Fitting a nanobody to a tagatose-bisphosphate aldolase subunit

A phenylalanine on a helix anchored the greasy part of this site, with leucines and isoleucines nearby and two aspartates just before it in the chain. The target was the non-catalytic subunit of a class II D-tagatose-bisphosphate aldolase from Gammaproteobacteria, possibly just one domain of it. All structures and binding effects here were computed, not measured.

Target: PLCLKVGPALTFALREALFSLAAIEEELVPAKACSGLRQVLENVMLDRPEYWQSHYHGDGNARRLARGYSYSDRVRYYWPDSQIDDAFAHLVRNLADSPIPLPLISQYLPLQYVKVRSGELQPTPRELIINHIQDILAQYHTACEGQ

Starting nanobody: QVQLVESGGGLVQAGDSLRLSCAASGRTFSFLSMAWFRQAPGKEREFVAAINWIFGTTYYADSVRGRFTISKDNAKNTVNLRMNSLKSEDTAIYYCAASKELSRQLSRRPEWIDYWGQGTQVTVSS

Computed backbone of the complex, before any changes:
């Protein structure tokens, strides 16, 4: 196809959705009961740096920000790690007990907020993640056609 | 609604390899975790292998680890199970399964499966 490398946009979009859900969790769940997804990711990447170390540069803070937020998403190589997978499962369980409040959806997933409010989208972790990814894919499709 | 259709079953001898394929209909295949279960005569349906949609992580029952490989092709809407070093204990009806659940634990339990295929017979003779 005319547009190349949709894969990196997909993994970046996945990270966006998961970090948004982790931020929502931190507002809803006491710290001791939180999944710790963001910290687990950071710790795993520090413990096994081979997928980011040659790509991210600068001082300690610059590299910490790059590990979590760089557009050249090196987190993508770590998602299958068992500690990260377990933290994600914990996050999903914490958010499954009750509907995610609209104010948090509007803050962290604003495009999905509009759809939840209209009844078009259910405010569950699965539906929010998929819809966010689909929005990004649709943007790439539109951009390819506009070229 | 997703429909799942298995193929590739048959009669083989112990030590042989076999490849099962499952074709899926529907637009949401990319967002489904896929699994294979099996059921031998007189036994309950048991988990064999799964691949989650979100991370691509694979999971295997201990009895098949190292011998079986699950893979998922979102472009072709298929999931495959390559079975090497087959044993008579692998004789069973093999079912393709799909789950909407995000938790890896739940996709490995039959009560949490959203869609089932019809099954394909694998018979391994000595």
């Amino acid at each position: 196809p005319l547009c190349l490398k949709v894969g990196p946009a997909l993994t970046f979009a996945l990270r966006e959705a998961l970090f948004s859900l982790a931020a929502i969790e931190e507002e809803l769940v006491p710290a001791k009961a939180c999944s710790g997804l963001r910290q687990v990711l950071e710790n795993v990447m520090l413990d096994r740096p081979e997928y980011w170390q040659s790509h991210y540069h600068g001082d300690g803070n610059a590299r910490r920000l790059a590990r979590g937020y760089s557009y050249s998403d090196r987190v993508r190589y770590y998602w299958p790690d068992s500690q990260i997978d377990d933290a994600f499962a914990h996050l999903v369980r914490n958010l499954a007990d009750s509907p995610i409040p609209l104010p948090l959806i509007s803050q962290y997933l604003p495009l999905q907020y509009v759809k939840v409010r209209s009844g078009e989208l259910q405010p569950t972790p699965r539906e929010l993640i998929i819809n966010h990814i689909q929005d990004i894919l649709a943007q790439y499709h539109t951009a390819c056609e506009g070229q | 609604q997703v429909q799942l259709v298995e193929s590739g079953g048959g009669l083989v001898q112990a030590g042989d390899s076999l490849r099962l394929s499952c074709a899926a209909s529907g637009r949401t295949f990319s967002f489904l975790s896929m699994a294979w279960f099996r059921q031998a005569p007189g036994k309950e349906r048991e988990f064999v292998a799964a691949i989650n949609w979100i991370f691509g992580t694979t999971y295997y029952a201990d009895s098949v680890r190292g011998r079986f490989t699950i893979s998922k092709d979102n472009a072709k809407n298929t999931v495959n199970l390559r079975m090497n070093s087959l044993k008579s204990e692998d004789t069973a009806i093999y079912y393709c399964a799909a789950s909407k659940e995000l938790s890896r634990q739940l996709s490995r339990r039959p009560e949490w499966i959203d869609y089932w295929g019809q099954g394909t017979q694998v018979t391994v003779s000595s």

Numbering runs sequentially along each chain, without an antibody scheme. At the start, the binder's Ile54 and Phe55 in CDR2 and Leu102 in CDR3 all leaned on that target phenylalanine, Phe88. Each mutant below carried substitutions in the nanobody and was compared with the running best.

1. As long as phenylalanine 31 to arginine, threonine 57 to tryptophan and leucine 102 to valine were included, the binder was predicted to fall far short of the starting design. No reliable pose emerged. In CDR1, Phe31 had rested on the target's Ile130 and Gln134, with a backbone hydrogen bond to Arg126, while Leu102 had covered Phe88, Val92, Pro125 and Arg126. Added charge and a shorter side chain may both have suited these surfaces poorly, but no substitution was isolated.

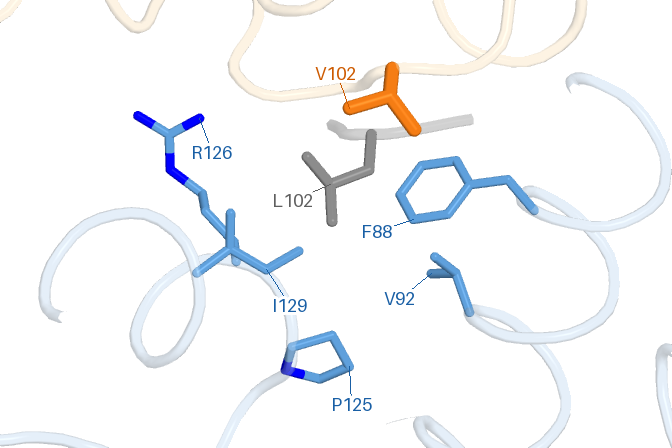
Leucine 102 to valine, laid onto the earlier pose near the target's Phe88, Val92 and Pro125, with the old side chain gray, the new one orange and target residues blue. The close-ups each come from a single predicted structure, whose polar contacts are dashed; some don't hold up in repeat predictions, and the text doesn't count them.

2. Honestly, the arginine 104 to asparagine mutant looked like a big step backward in predicted binding. This CDR3 arginine had formed a salt bridge with the target's Asp86, which short, neutral asparagine cannot reproduce. That loss may explain why the complex could not be modelled with confidence.

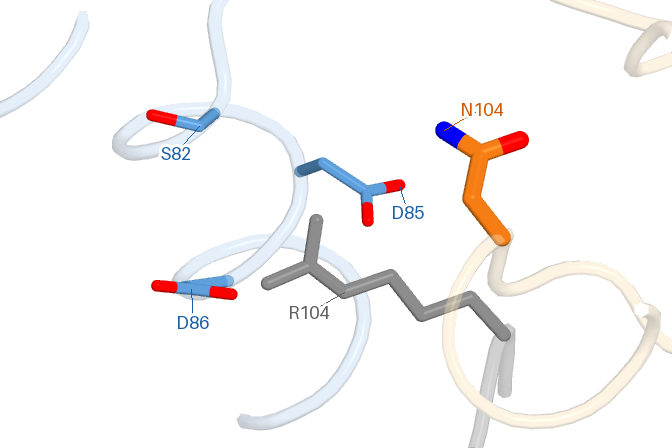
Arginine 104 to asparagine beside the target's Ser82, Asp85 and Asp86.

3. Under phenylalanine 31 to tryptophan, the predicted affinity moved upward. The larger ring stayed on the target's Ile130 and the backbone bond to Arg126 survived, though contact with Gln134 went. Elsewhere, the binder's Thr57 gained a hydrogen bond to the backbone of Pro80, while its Leu102 slipped off Val92, Pro125 and Arg126. A broad ring plausibly suited Ile130, but this mixed ledger did not clearly explain the gain. Trp31 was carried forward.

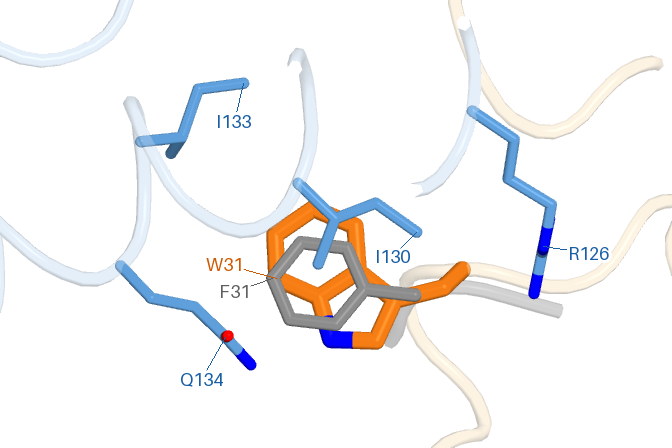
Phenylalanine 31 to tryptophan among the target's Arg126, Ile130, Ile133 and Gln134.

4. With leucine 32 to arginine and isoleucine 54 to tyrosine included, the binder was expected to trail the running best badly. Its placement became uncertain. Leu32 had only grazed the target's Arg126, whereas Ile54 had nestled against Leu14, Phe88 and Ile129. Charge repulsion and crowding were both possible, and this pair could not separate them.

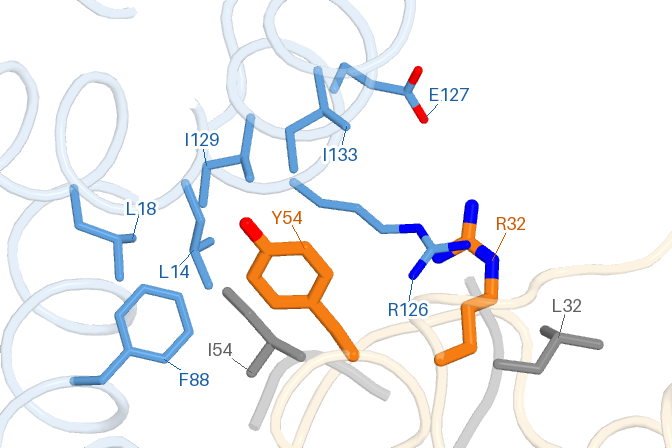
Isoleucine 54 to tyrosine and leucine 32 to arginine, overlaid on the earlier pose near the target's Leu14, Phe88, Arg126 and Ile129.

5. The threonine 57 to serine mutant looked like a wash in the predictions. In CDR2, threonine had touched the target's Pro80 and Asp85 and bonded to the Pro80 backbone. Serine, one methyl group smaller, traded all that for a hydrogen bond to Asp85, and the binder's Leu102 recovered Val92. The changes apparently balanced, and Thr57 stayed.

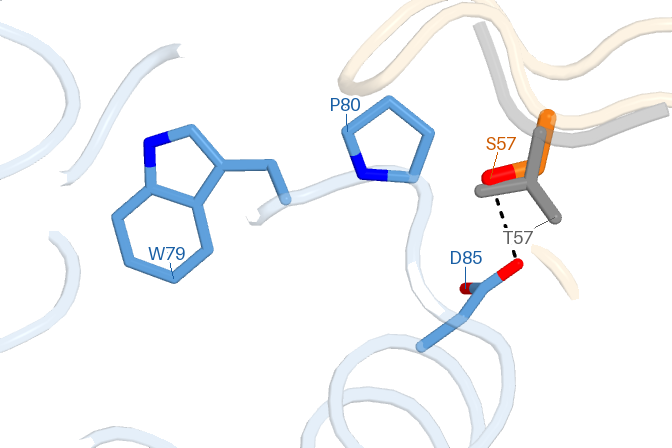
Threonine 57 to serine near the target's Trp79, Pro80 and Asp85.

6. Under arginine 104 to asparagine, now alongside Trp31, the predicted affinity moved sharply downward. Asn104 touched and hydrogen-bonded to the target's Asp85, replacing the Asp86 salt bridge. Although the binder's Leu102 regained Arg126, its CDR2 loop lost three contacts: Asn52's hydrogen bond to Asp85, Phe55's packing on Asp85 and Thr57's bond to Pro80. The new interaction seemed to come at that loop's expense.

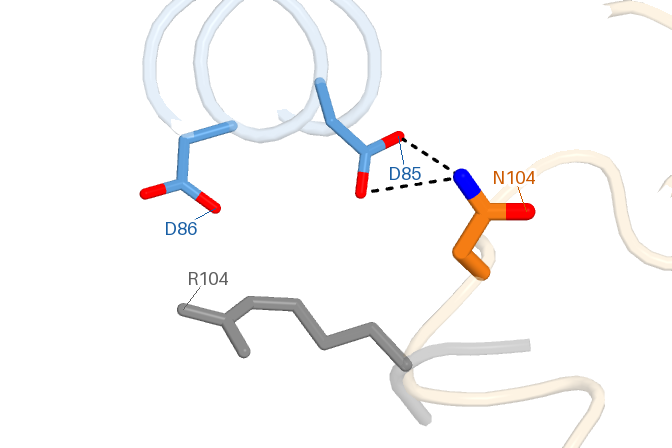
Arginine 104 to asparagine with the target's Asp85 and Asp86.

7. As long as isoleucine 54 to tyrosine was included, this time alone, the binder was predicted to underperform the running best by a wide margin. No dependable pose was found. With the loops as they stood, a long ring tipped with a hydroxyl may not have fitted where compact isoleucine had met the target's Leu14, Phe88 and Ile129.

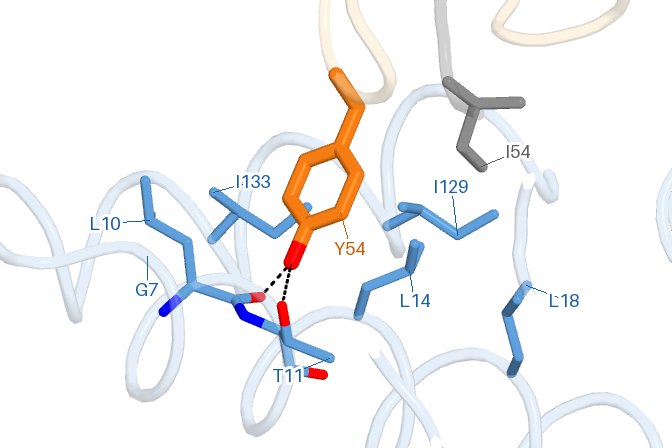
Isoleucine 54 to tyrosine near the target's Leu14, Leu18, Ile129 and Ile133.

8. The mutant combining isoleucine 54 to tyrosine, threonine 57 to lysine and serine 107 to arginine looked like a major computed setback. It too lacked a trustworthy pose. Ser107, in CDR3, had made no lasting contact with the target. Tyr54 had already been damaging alone, so it was the natural suspect, and the two added positive charges did not rescue it.

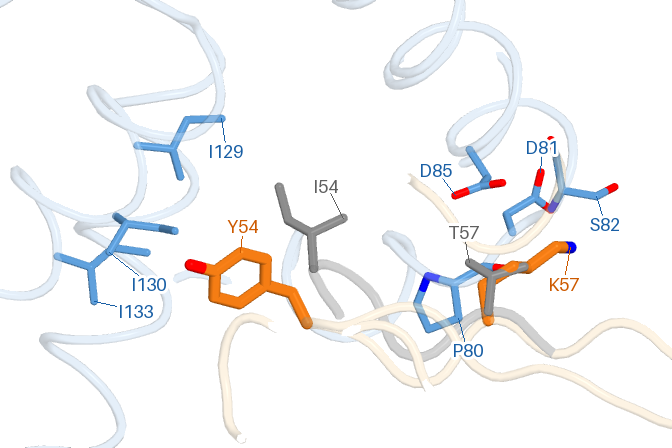
Isoleucine 54 to tyrosine and threonine 57 to lysine, placed on the earlier pose near the target's Pro80, Ser82, Asp85 and Ile129.

9. Under threonine 57 to lysine alone, the predicted affinity hardly moved. Lysine kept threonine's contacts with the target's Pro80 and Asp85 and reached far enough to hydrogen-bond to Ser82. The binder's Leu102 returned to Val92, Pro125 and Arg126, but its Asn52 and Phe55 both let go of Asp85. Gains and losses seemed to cancel, and the running best stood.

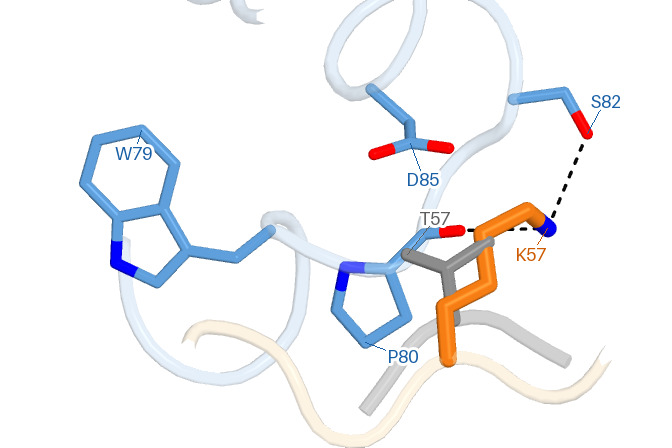
Threonine 57 to lysine beside the target's Trp79, Pro80, Ser82 and Asp85.

10. With threonine 57 to lysine and arginine 104 to asparagine included together, the binder was predicted to outbind the running best. Lys57 held the target's Pro80, Ser82 and Asp85, while Asn104 exchanged the Asp86 salt bridge for a hydrogen bond to Asp85. The binder's Leu102 recovered its three lost contacts, and although Asn52 lost its bond to Asp85, Phe55 kept its hold there. Neither substitution had helped alone. Perhaps lysine's reach and charge steadied CDR2 on this acidic patch, making asparagine affordable. Both were kept.

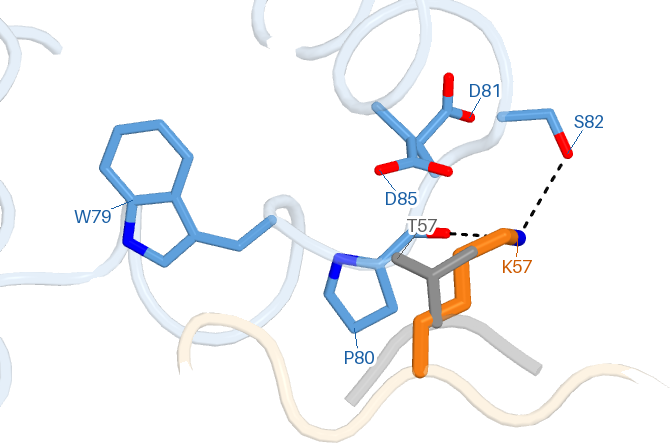
Threonine 57 to lysine in the double mutant, with the target's Pro80, Asp81, Ser82 and Asp85.

11. Honestly, the mutant with asparagine 52 to serine, isoleucine 54 to tyrosine and serine 103 to asparagine looked like an improvement in predicted binding. Ser52 gave up a faint contact with the target's Asp85, and Tyr54 touched only Phe88, leaving Leu14 and Ile129. In CDR3, Asn103 settled against Ala89, which serine had merely brushed, and Asn104 added a bond to the Asp85 backbone. The smaller Ser52 may have made room for tyrosine, but the previous pair of substitutions had also changed its surroundings, so the credit could not be assigned. All three joined the running best.

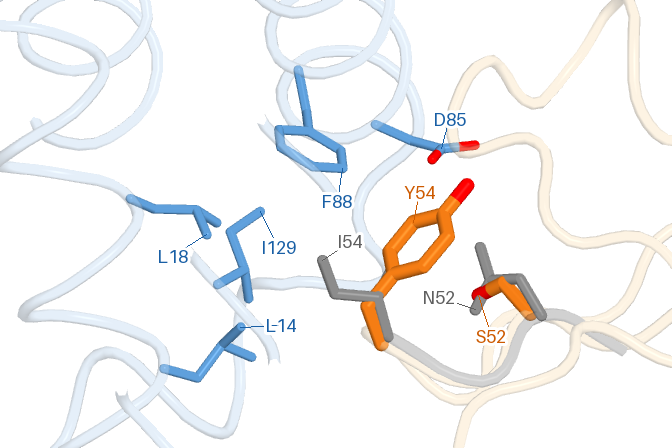
Isoleucine 54 to tyrosine and asparagine 52 to serine near the target's Leu14, Asp85, Phe88 and Ile129.

12. Under tyrosine 54 to histidine, the computed affinity dropped steeply. No convincing pose remained. Histidine is smaller and more polar, and probably made a poorer partner for the target's Phe88 than either tyrosine or isoleucine had in their own settings.

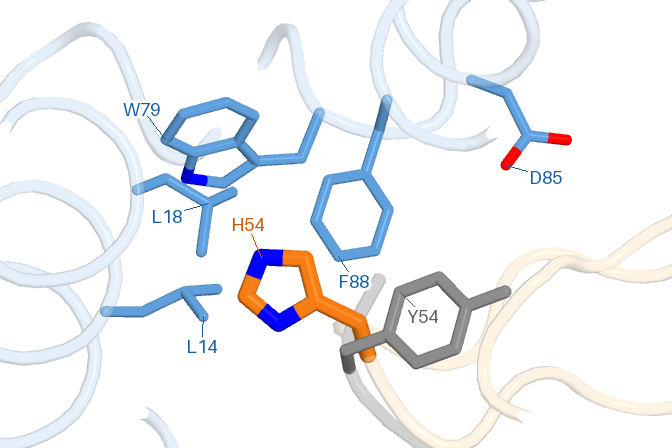
Tyrosine 54 to histidine, superimposed on the earlier pose near the target's Leu14, Trp79 and Phe88.

13. As long as tryptophan 31 to tyrosine, lysine 100 to phenylalanine and leucine 102 to phenylalanine were included, the binder was expected to lag far behind the running best. The model could not place it reliably. Trp31 by now spanned the target's Ile130, Ile133 and Gln134, while Lys100 in CDR3 lay against Arg126 and bonded to it through the backbone. Less coverage at position 31 or two stiff rings in CDR3 could have been responsible.

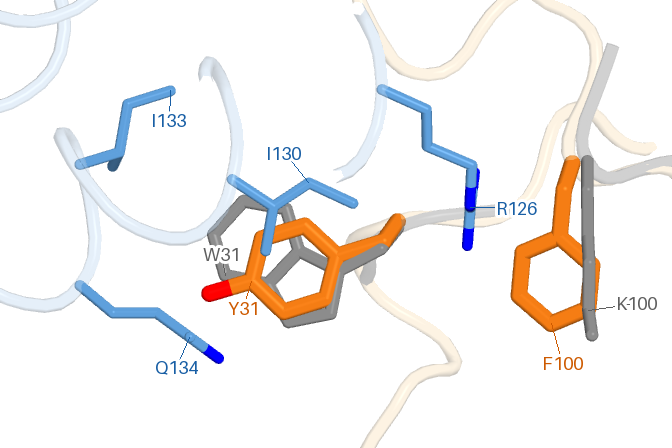
Tryptophan 31 to tyrosine and lysine 100 to phenylalanine, set on the earlier pose by the target's Arg126, Ile130, Ile133 and Gln134.

14. The mutant with lysine 57 to phenylalanine, lysine 100 to arginine and leucine 102 to proline looked like a long step backward in the predictions. Its pose was unresolved. Phenylalanine could not supply a side-chain hydrogen bond to the target's Ser82, arginine put a bulkier positive group beside Arg126, and proline may have bent CDR3 away from Phe88. Their separate effects were unknown.

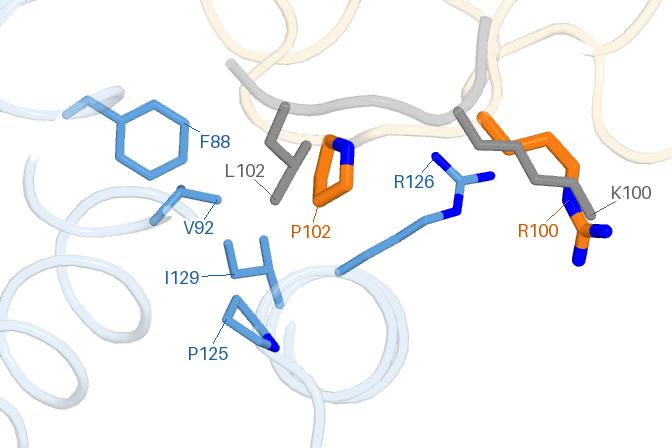
Leucine 102 to proline and lysine 100 to arginine, overlaid on the earlier pose near the target's Phe88, Val92, Pro125 and Arg126.

15. Under lysine 100 to phenylalanine, leucine 102 to phenylalanine and asparagine 104 to proline, the predicted affinity fell a long way. Again, no firm pose appeared. Asn104 had bonded to both the side chain and backbone of the target's Asp85, and proline has no hydrogen-bond donor to offer. The two phenylalanines, shared with mutant 13, were also suspects.

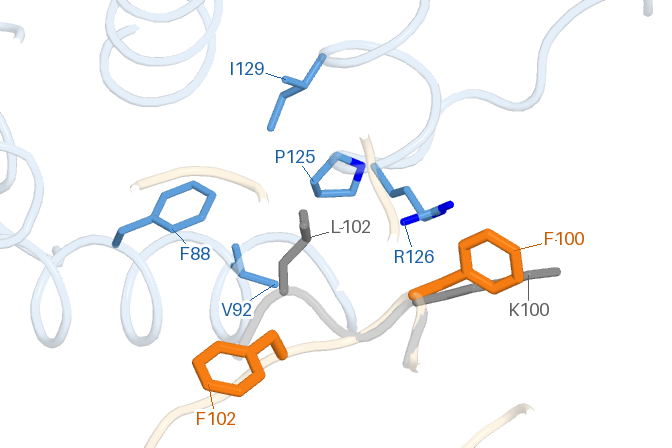
Leucine 102 and lysine 100, each changed to phenylalanine, laid onto the earlier pose by the target's Phe88, Pro125 and Arg126.

16. With tyrosine 54 to asparagine, phenylalanine 55 to arginine and leucine 102 to lysine included, the binder was predicted to underperform severely. It found no credible placement. All three residues touching the target's Phe88 had become polar or charged, including Phe55, which had also lain against Leu14, Leu18, Trp79 and Asp85. Together they probably dismantled the hydrophobic center of the interface.

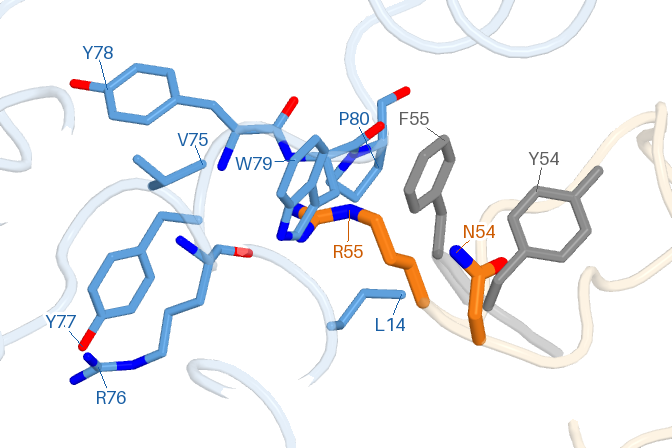
Phenylalanine 55 to arginine and tyrosine 54 to asparagine, placed on the earlier pose near the target's Leu14, Tyr78 and Trp79.

17. The mutant with tryptophan 31 to tyrosine, phenylalanine 55 to isoleucine and lysine 57 to threonine looked far weaker in the predictions. Its pose stayed in doubt. Smaller side chains may have covered less of the target's Ile130 and Trp79 patches. It also restored Thr57 alongside Asn104, a pairing that had fared poorly before, though no single cause was established.

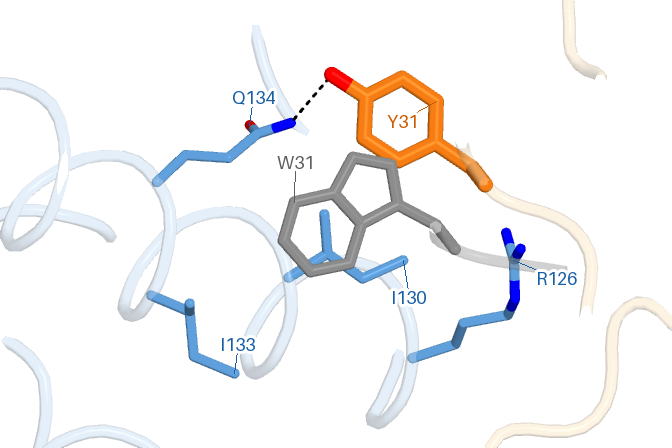
Tryptophan 31 to tyrosine near the target's Arg126, Ile130, Ile133 and Gln134.

The overall best was mutant 11, carrying Trp31, Ser52, Tyr54, Lys57, Asn103 and Asn104. It was predicted to bind far better than the start, with a confidently modelled interface.

Final nanobody: QVQLVESGGGLVQAGDSLRLSCAASGRTFSWLSMAWFRQAPGKEREFVAAISWYFGKTYYADSVRGRFTISKDNAKNTVNLRMNSLKSEDTAIYYCAASKELNNQLSRRPEWIDYWGQGTQVTVSS

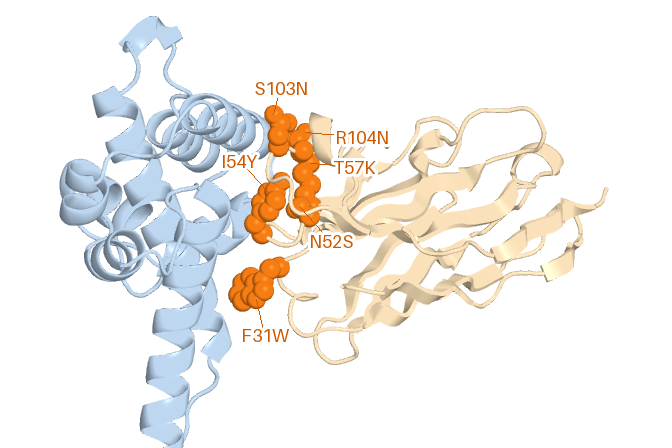
The whole final complex, with the target pale blue, the binder pale orange and side chains that differ from the start as orange spheres.

The predictions favored a hydrophobic center on the target's Phe88, built from the binder's Tyr54, Phe55 and Leu102, with Phe55 reaching to Leu14, Leu18 and Trp79. Beside it, they favored large aromatics, the binder's Trp31 and Trp53, over the target's Ile130 and Ile133, with backbone bonds from positions 31 and 100 to Arg126. The polar edge suited hydrogen-bonding side chains: the binder's Lys57 toward Pro80 and Ser82, and its Tyr59 and Asn104 toward Asp85.

Context mattered, since Asn104 was favored only alongside Lys57, and Tyr54 only with both of those plus Ser52 and Asn103. The predictions argued against introducing Asn104 or Tyr54 alone, and against histidine at position 54. More tentatively, because those substitutions came in groups, they also discouraged replacing Phe55, Lys100 or Leu102, or putting charge into the hydrophobic center.